Binder replacements at the surface of a bacterial cupin domain

The target was a bacterial cupin type-2 domain-containing protein, possibly a single domain of it. Its binding site was a largely hydrophobic face of β-strands, bordered by loops and a short helix.

Target sequence: MIADDFLKLDEADEAARLQASDNLFHVLFKRDDFSMELFAPRGTDTQTPHTQDEVYVISSGQSQFLRGDQVVSVRAGDALFVPAGMVHRFFDFSDDFRTWVIFFGPEGGCK

Starting design, a 64-residue minibinder: SLDFSKMSEKEKAMYIAAMMILVQKPNPSPEDKRLLREIHEGLKANEQLRIFAILWQDQVERVL

The two are predicted to dock like this:
Amino acid sequence: MIADDFLKLDEADEAARLQASDNLFHVLFKRDDFSMELFAPRGTDTQTPHTQDEVYVISSGQSQFLRGDQVVSVRAGDALFVPAGMVHRFFDFSDDFRTWVIFFGPEGGCK
Amino acid sequence: SLDFSKMSEKEKAMYIAAMMILVQKPNPSPEDKRLLREIHEGLKANEQLRIFAILWQDQVERVL
């Protein structure tokens, strides 16, 4: 008999929870400077710059991505880095677009 | 072998992201599996980061 269960993050289950709600994202866990979300924008991505460095790991679909004055296309399996304080947003995303987000490091970003 | 205690916070986050990419890759190469194993073992050995190894343990085991 297993004394403890392992915690798992199931992308499909979390996506279904987001789809059933009015929320565009769920904070899935937070420990020290690390935290993780699943983000599923609808309509227009209106996010504002964050205080920590962040990495996106695209889990579903495809999108255009603006970071500062650069635009790239991304799809499931791609990753993106955004320095703290930098303006960014997804746009022209597919209906099934979803992404993991990892926030890390000190406020204001790593030097 | 990966020693995360010697890495910056950015390097740690990038390796965690790499694990997450590798576990969803539909046809991982032998090199992908070797890297996945090294990342996962390194995360398990690091007190700060072993929670990430635990959270993805089932997915990693399915690939390896």
């Amino acid at each position: 008999m297993i004394a403890d269960d392992f915690l798992k993050l199931d992308e499909a289950d979390e996506a279904a929870r987001l789809q059933a709600s009015d929320n565009l994202f769920h904070v899935l866990f937070k420990r020290d400077d690390f935290s993780m979300e699943l983000f599923a924008p609808r309509g227009t991505d209106t996010q504002t710059p964050h205080t920590q460095d962040e990495v996106y790991v695209i889990s579903s679909g495809q999108s255009q991505f603006l970071r500062g004055d650069q635009v790239v296309s991304v799809r499931a399996g791609d990753a993106l880095f955004v320095p703290a304080g930098m303006v960014h947003r997804f746009f022209d995303f597919s209906d099934d677009f979803r992404t993991w987000v990892i926030f890390f490091g000190p406020e204001g970003g790593c030097k | 072998s990966l020693d995360f205690s010697k890495m910056s916070e950015k390097e740690k986050a990038m390796y965690i992201a790499a694990m997450m990419i590798l576990v969803q890759k539909p046809n991982p190469s032998p090199e992908d599996k070797r890297l996945l194993r090294e990342i996962h073992e390194g995360l398990k050995a690091n007190e700060q980061l072993r929670i990430f190894a635990i959270l993805w343990q089932d997915q990693v085991e399915r690939v390896l």

Binder helix 1 lay across target F34, M36, V57, F81, W100, I102 and F104. Binder helix 3 covered target F29 and the segment from F6 to L9, and also reached F34 and M36. All structures and binding changes described here were computational predictions, not experimental observations. Each mutant was made from, and compared with, the current lead, meaning the best binder design up to that point.

1. The first mutant carried E9->R + A17->I + Q24->K, all in helix 1. Binder E9 had rested on target G105, A17 had grazed target V55, V57 and I102, and Q24 had hydrogen-bonded to the backbone of target I58. The mutant came out behind the starting design in the prediction. It could not be placed reliably on the target, and no single replacement could be blamed.

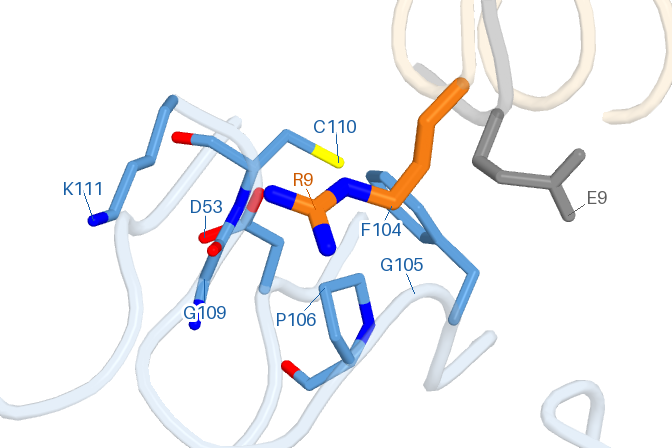
E9->R overlaid on the earlier pose, with the old side chain gray, the new one orange, and target residues including F104, G105 and C110 blue. Each close-up shows one of several predicted models, with close polar atoms joined by dashes; a bond that most other predictions lack is treated as absent in the text.

2. Q59->I replaced a helix 3 glutamine that had hydrogen-bonded to the backbone of target L9. The prediction put this mutant behind, with no dependable binding geometry. Isoleucine cannot make that bond, and its branched, nonpolar side chain may have fitted poorly beside the target's polar backbone.

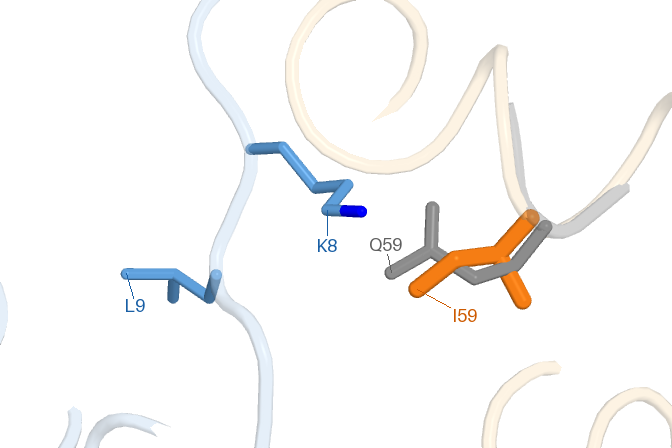
Q59->I overlaid on the earlier pose, beside target K8 and L9.

3. E9->Q + A13->S + A17->S altered helix 1, where E9 had touched target G105, A13 had met target F104, and A17 had brushed target V55, V57 and I102. This combination came out behind, and its placement was uncertain. Serine hydroxyls probably suited the hydrophobic surface poorly, although their effects were not isolated.

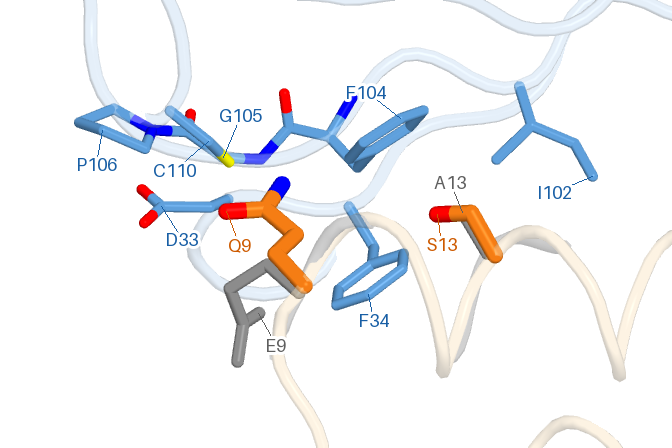
E9->Q and A13->S overlaid on the earlier pose, near target I102, F104 and G105.

4. E9->Y exchanged the binder glutamate resting on target G105 for a tyrosine. The mutant came out ahead in the prediction and became the current lead. Y9 hydrogen-bonded to target D33 and lay against target D33, F34, G105, P106 and C110, while binder D58 gained contact with target K8. The ring probably helped by covering loop surface that glutamate had left open, and by removing a negative charge near target D33.

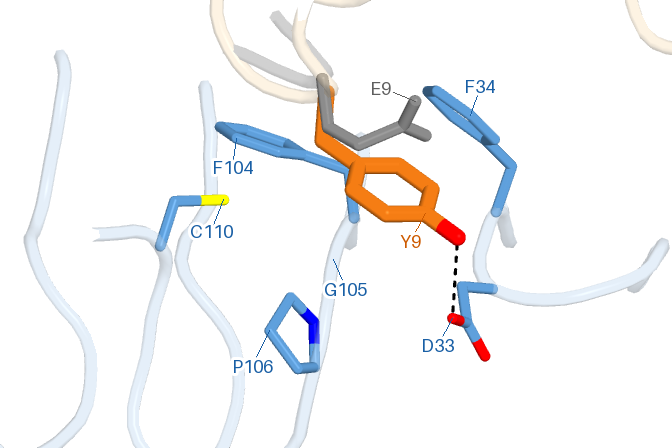
E9->Y among target D33, F34, G105, P106 and C110.

5. Q48->E changed a residue in the loop before binder helix 3 that had leaned on target F34. It finished ahead in the prediction and was carried forward. The E48 backbone hydrogen-bonded to target R31, but its charge sat near the like charge of target D33, and binder Y9 lost its hydrogen bond to D33. The new backbone bond may have outweighed these costs.

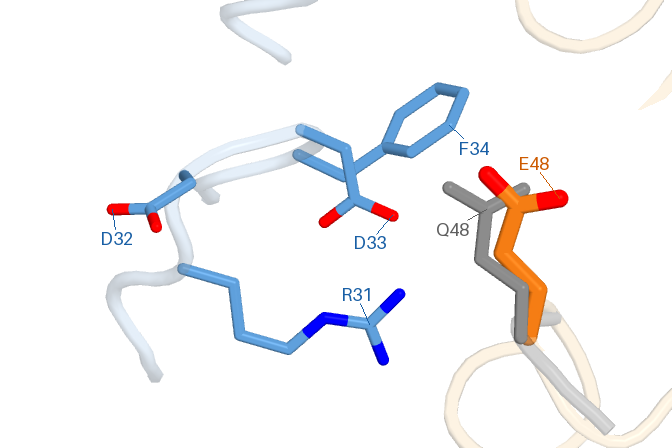
Q48->E beside target R31, D32, D33 and F34.

6. D58->E lengthened the helix 3 acid lying against target K8. In the prediction, this mutant fell behind the current lead. E58 formed a salt bridge with K8, and binder Y9 regained its bond to target D33. However, the hydrogen bonds from binder Q24 and E48 to the target disappeared, as did the contact of binder W56 with target L9. The longer side chain may have shifted the binder at the expense of contacts elsewhere.

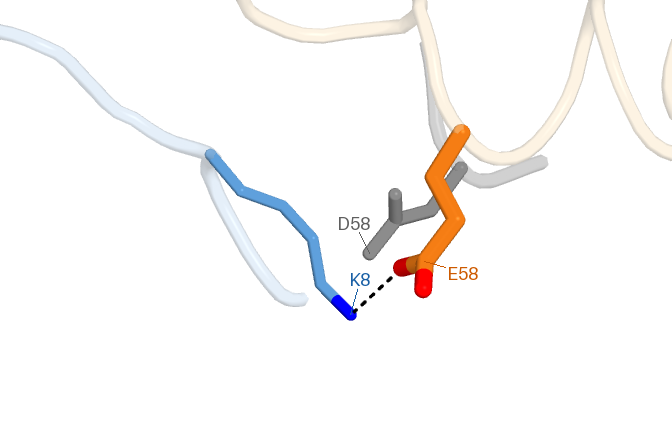
D58->E next to target K8.

7. In E48->Q + I54->E + W56->F, the old E48 had bonded through its backbone to target R31, I54 had skimmed target F6, and W56 had contacted target L9, M36 and W100. The mutant came out behind. Q48 returned to target F34 without the R31 bond, E54 scarcely reached target L7, and F56 kept only M36. Binder I51 also left target F29. A charge beside the target's hydrophobic helix may have loosened helix 3, but this mutant did not separate the causes.

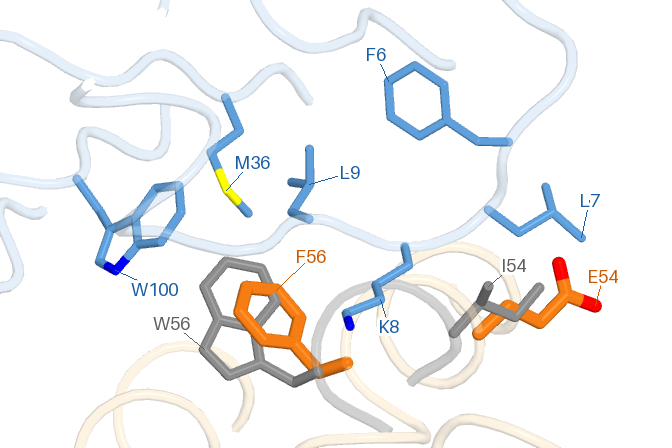
W56->F and I54->E with target F6, L7, L9, M36 and W100.

8. F52->Q put an amide in place of a helix 3 ring that had nestled against target F29, F34 and M36. The prediction placed it far behind, and no trustworthy pose emerged. In this version of the binder, the ring probably supplied hydrophobic coverage that its neighbors could not replace.

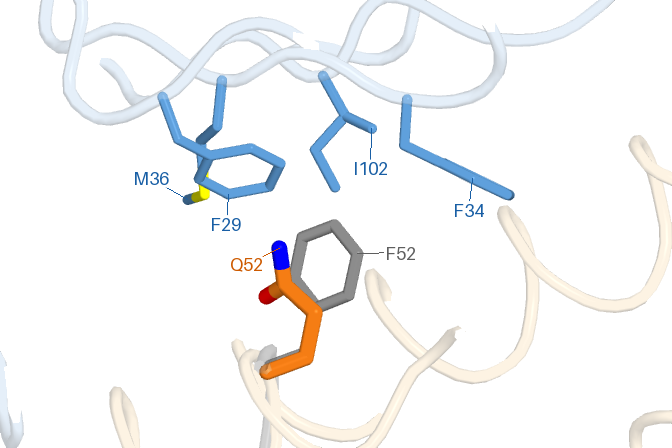
F52->Q overlaid on the earlier pose, among target F29, F34, M36 and I102.

9. W56->F, made alone, shortened the side chain touching target L9, M36 and W100. It came out about level with the current lead and was not kept. F56 retained L9 and M36, and binder F52 gained contact with target I102. The smaller ring appeared sufficient, suggesting that it had not by itself caused the setback in mutant 7.

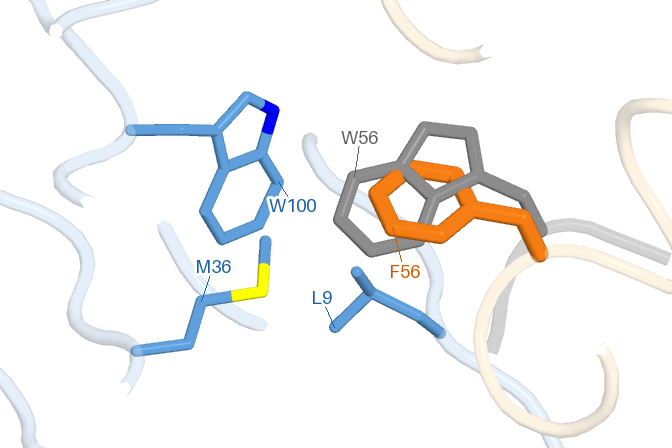
W56->F with target L9, M36 and W100.

10. A13->V + I16->F + Q24->M changed helix 1, where A13 had touched target F104, I16 had touched target I102, and Q24 had bonded to the backbone of target I58. This mutant moved ahead in the prediction and became the current lead. V13 reached target V55, I102 and F104, F16 spanned target F34, M36 and I102, and M24 settled on target S59. Binder Y9 recovered its bond to target D33, though binder Y9 and K12 both left target F34. Fuller hydrophobic coverage of the strands was the likely benefit, attributable only to the three together.

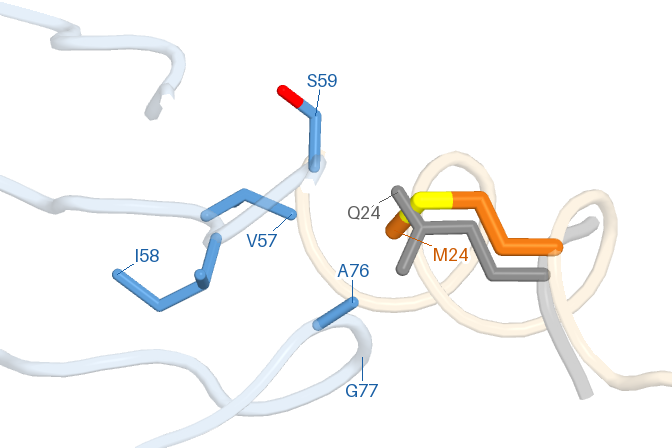
Q24->M near target V57, I58, S59 and G77.

11. The next mutant combined E48->Q + F52->Q + W56->F. E48 had held the backbone bond to target R31, F52 had contacted target F29 and F34, and W56 had contacted target L9, M36 and W100. It came out ahead in the prediction, and all three replacements were kept. Q48 made no lasting contact, while Q52 and F56 preserved their predecessors' partners. Binder L49, I51 and L55 gained target F34, R31 and F6, respectively. The contrast with mutant 8 suggested a dependence on context: binder F16 now covered target F34 and M36, perhaps making the ring at 52 dispensable, though the accompanying replacements could also have mattered.

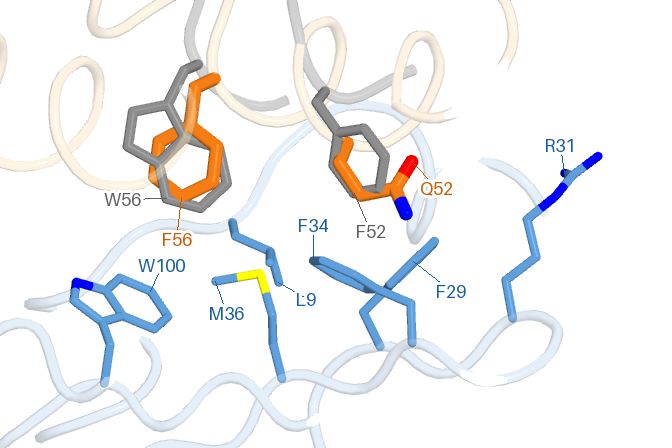
W56->F and F52->Q with target L9, F29, F34, M36 and W100.

12. Q52->R replaced the glutamine lying against target F29 and F34. The mutant landed far behind in the prediction. R52 kept both contacts and added a hydrogen bond to the backbone of target R31, but binder Y9, L49 and I51 lost their packing against target D33, F34 and F29, respectively. The long, charged side chain probably disturbed its neighbors more than the new bond could repay.

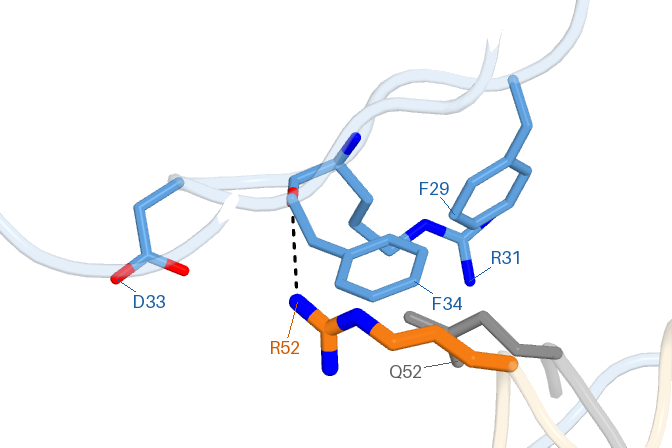
Q52->R among target F29, R31, D33 and F34.

13. In A18->G + I54->L + D58->E, the old A18 had lacked a consistent target contact, I54 had only brushed target F6 and L7, and D58 had formed a salt bridge with target K8. The prediction was roughly a tie, and the current lead stood. G18 remained out of contact, L54 rested on F6, and E58 kept the bridge. The interface seemed little altered, although opposing effects could have canceled.

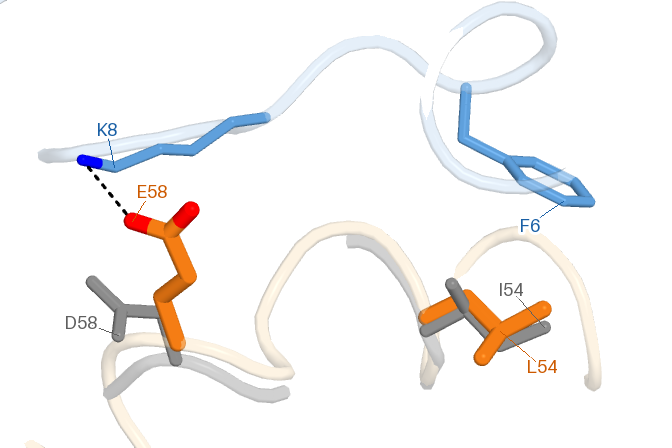
I54->L and D58->E beside target F6 and K8.

14. V13->F introduced an aromatic ring where the binder's valine had met target F104. This mutant came out far behind, without a credible bound arrangement. The space that had accommodated alanine and valine was probably too tight for phenylalanine, which could have kept helix 1 from seating on the strands.

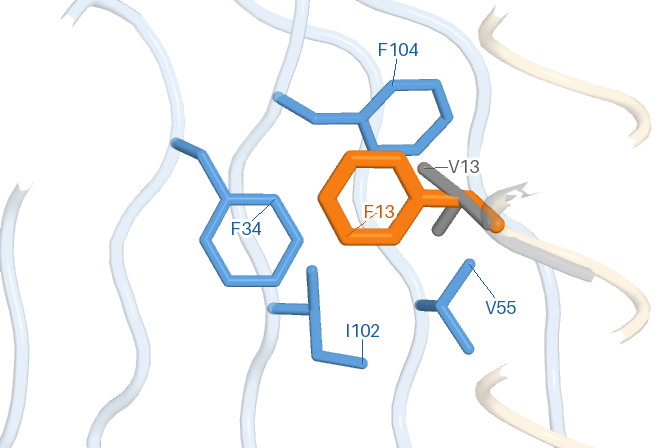
V13->F overlaid on the earlier pose, near target F34, V55, I102 and F104.

15. A45->R altered a helix 2 residue that had made no persistent contact with the target. The mutant ran about even in the prediction and was not retained. Arginine found no stable partner either, which probably explained the lack of change.

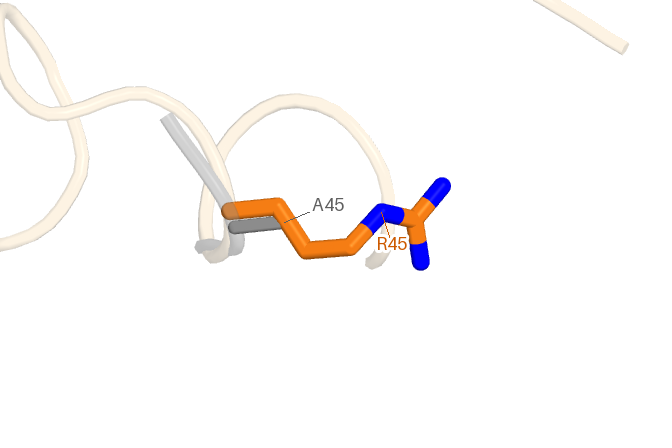
A45->R, with no target residue close enough to be drawn.

16. Q59->S shortened the glutamine that had touched target K8 and hydrogen-bonded to the backbone of target L9. It came out about level, leaving the current lead in place. S59 only grazed L9, so the bond appeared dispensable in this design. The setback with isoleucine may therefore have reflected its shape, its nonpolar character or the different binder in which it was tried.

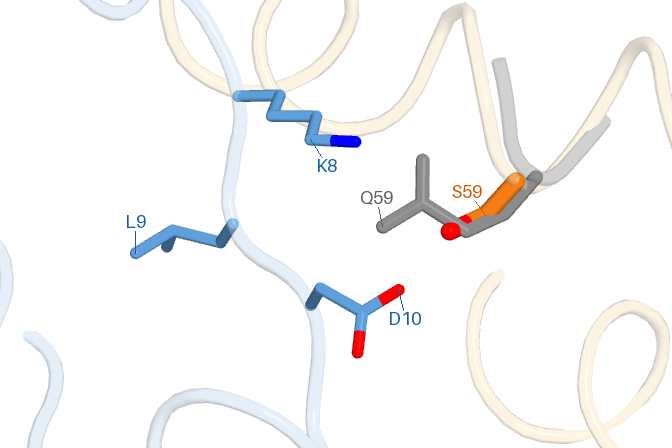
Q59->S beside target K8, L9 and D10.

The best design overall was mutant 11, which came out far ahead of the start in the prediction and had a confidently modelled interface. It carried E9->Y + A13->V + I16->F + Q24->M + F52->Q + W56->F, with position 48 restored to glutamine.

Final sequence: SLDFSKMSYKEKVMYFAAMMILVMKPNPSPEDKRLLREIHEGLKANEQLRIQAILFQDQVERVL

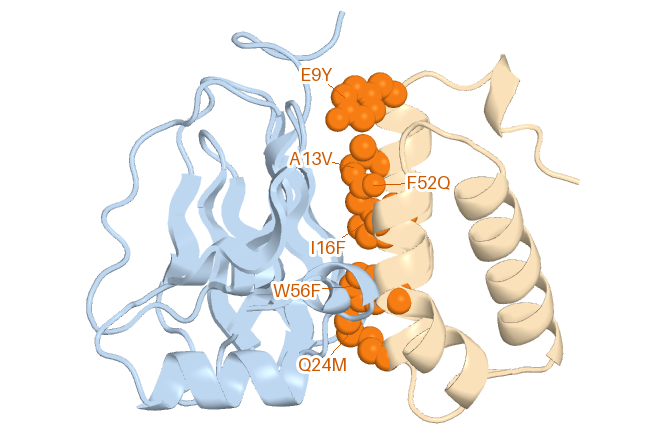
The final complex, with the target pale blue, the binder pale orange, and side chains differing from the start as orange spheres.

The predictions favored a binder that covered the target's hydrophobic strands with side chains of fitting size and made polar contacts at the rim. On binder helix 1, this meant tyrosine at 9 against target D33 and G105, the clearest lasting gain from a single replacement. A compact valine at 13, an aromatic ring at 16 over target F34, M36 and I102, and methionine at 24 were favored as a group. Binder K10, on target F81 and F104, and binder M20, on target M36, V57 and W100, also carried the interface but were never varied.

On binder helix 3, the favored design kept I51 on target F29 and L55 along target F6 to L9, with an acid at 58 facing target K8. Position 56 accepted either tryptophan or phenylalanine, and 59 accepted glutamine or serine. Position 52 preferred phenylalanine when helix 1 was less bulky, and took glutamine only alongside other replacements. The predictions argued against a large ring at 13, arginine at 52 and isoleucine at 59, and less certainly against serines at 13 and 17 or an acid at 54. They did not reward an added hydrogen bond or salt bridge at 52 or 58 when several existing contacts were lost with it.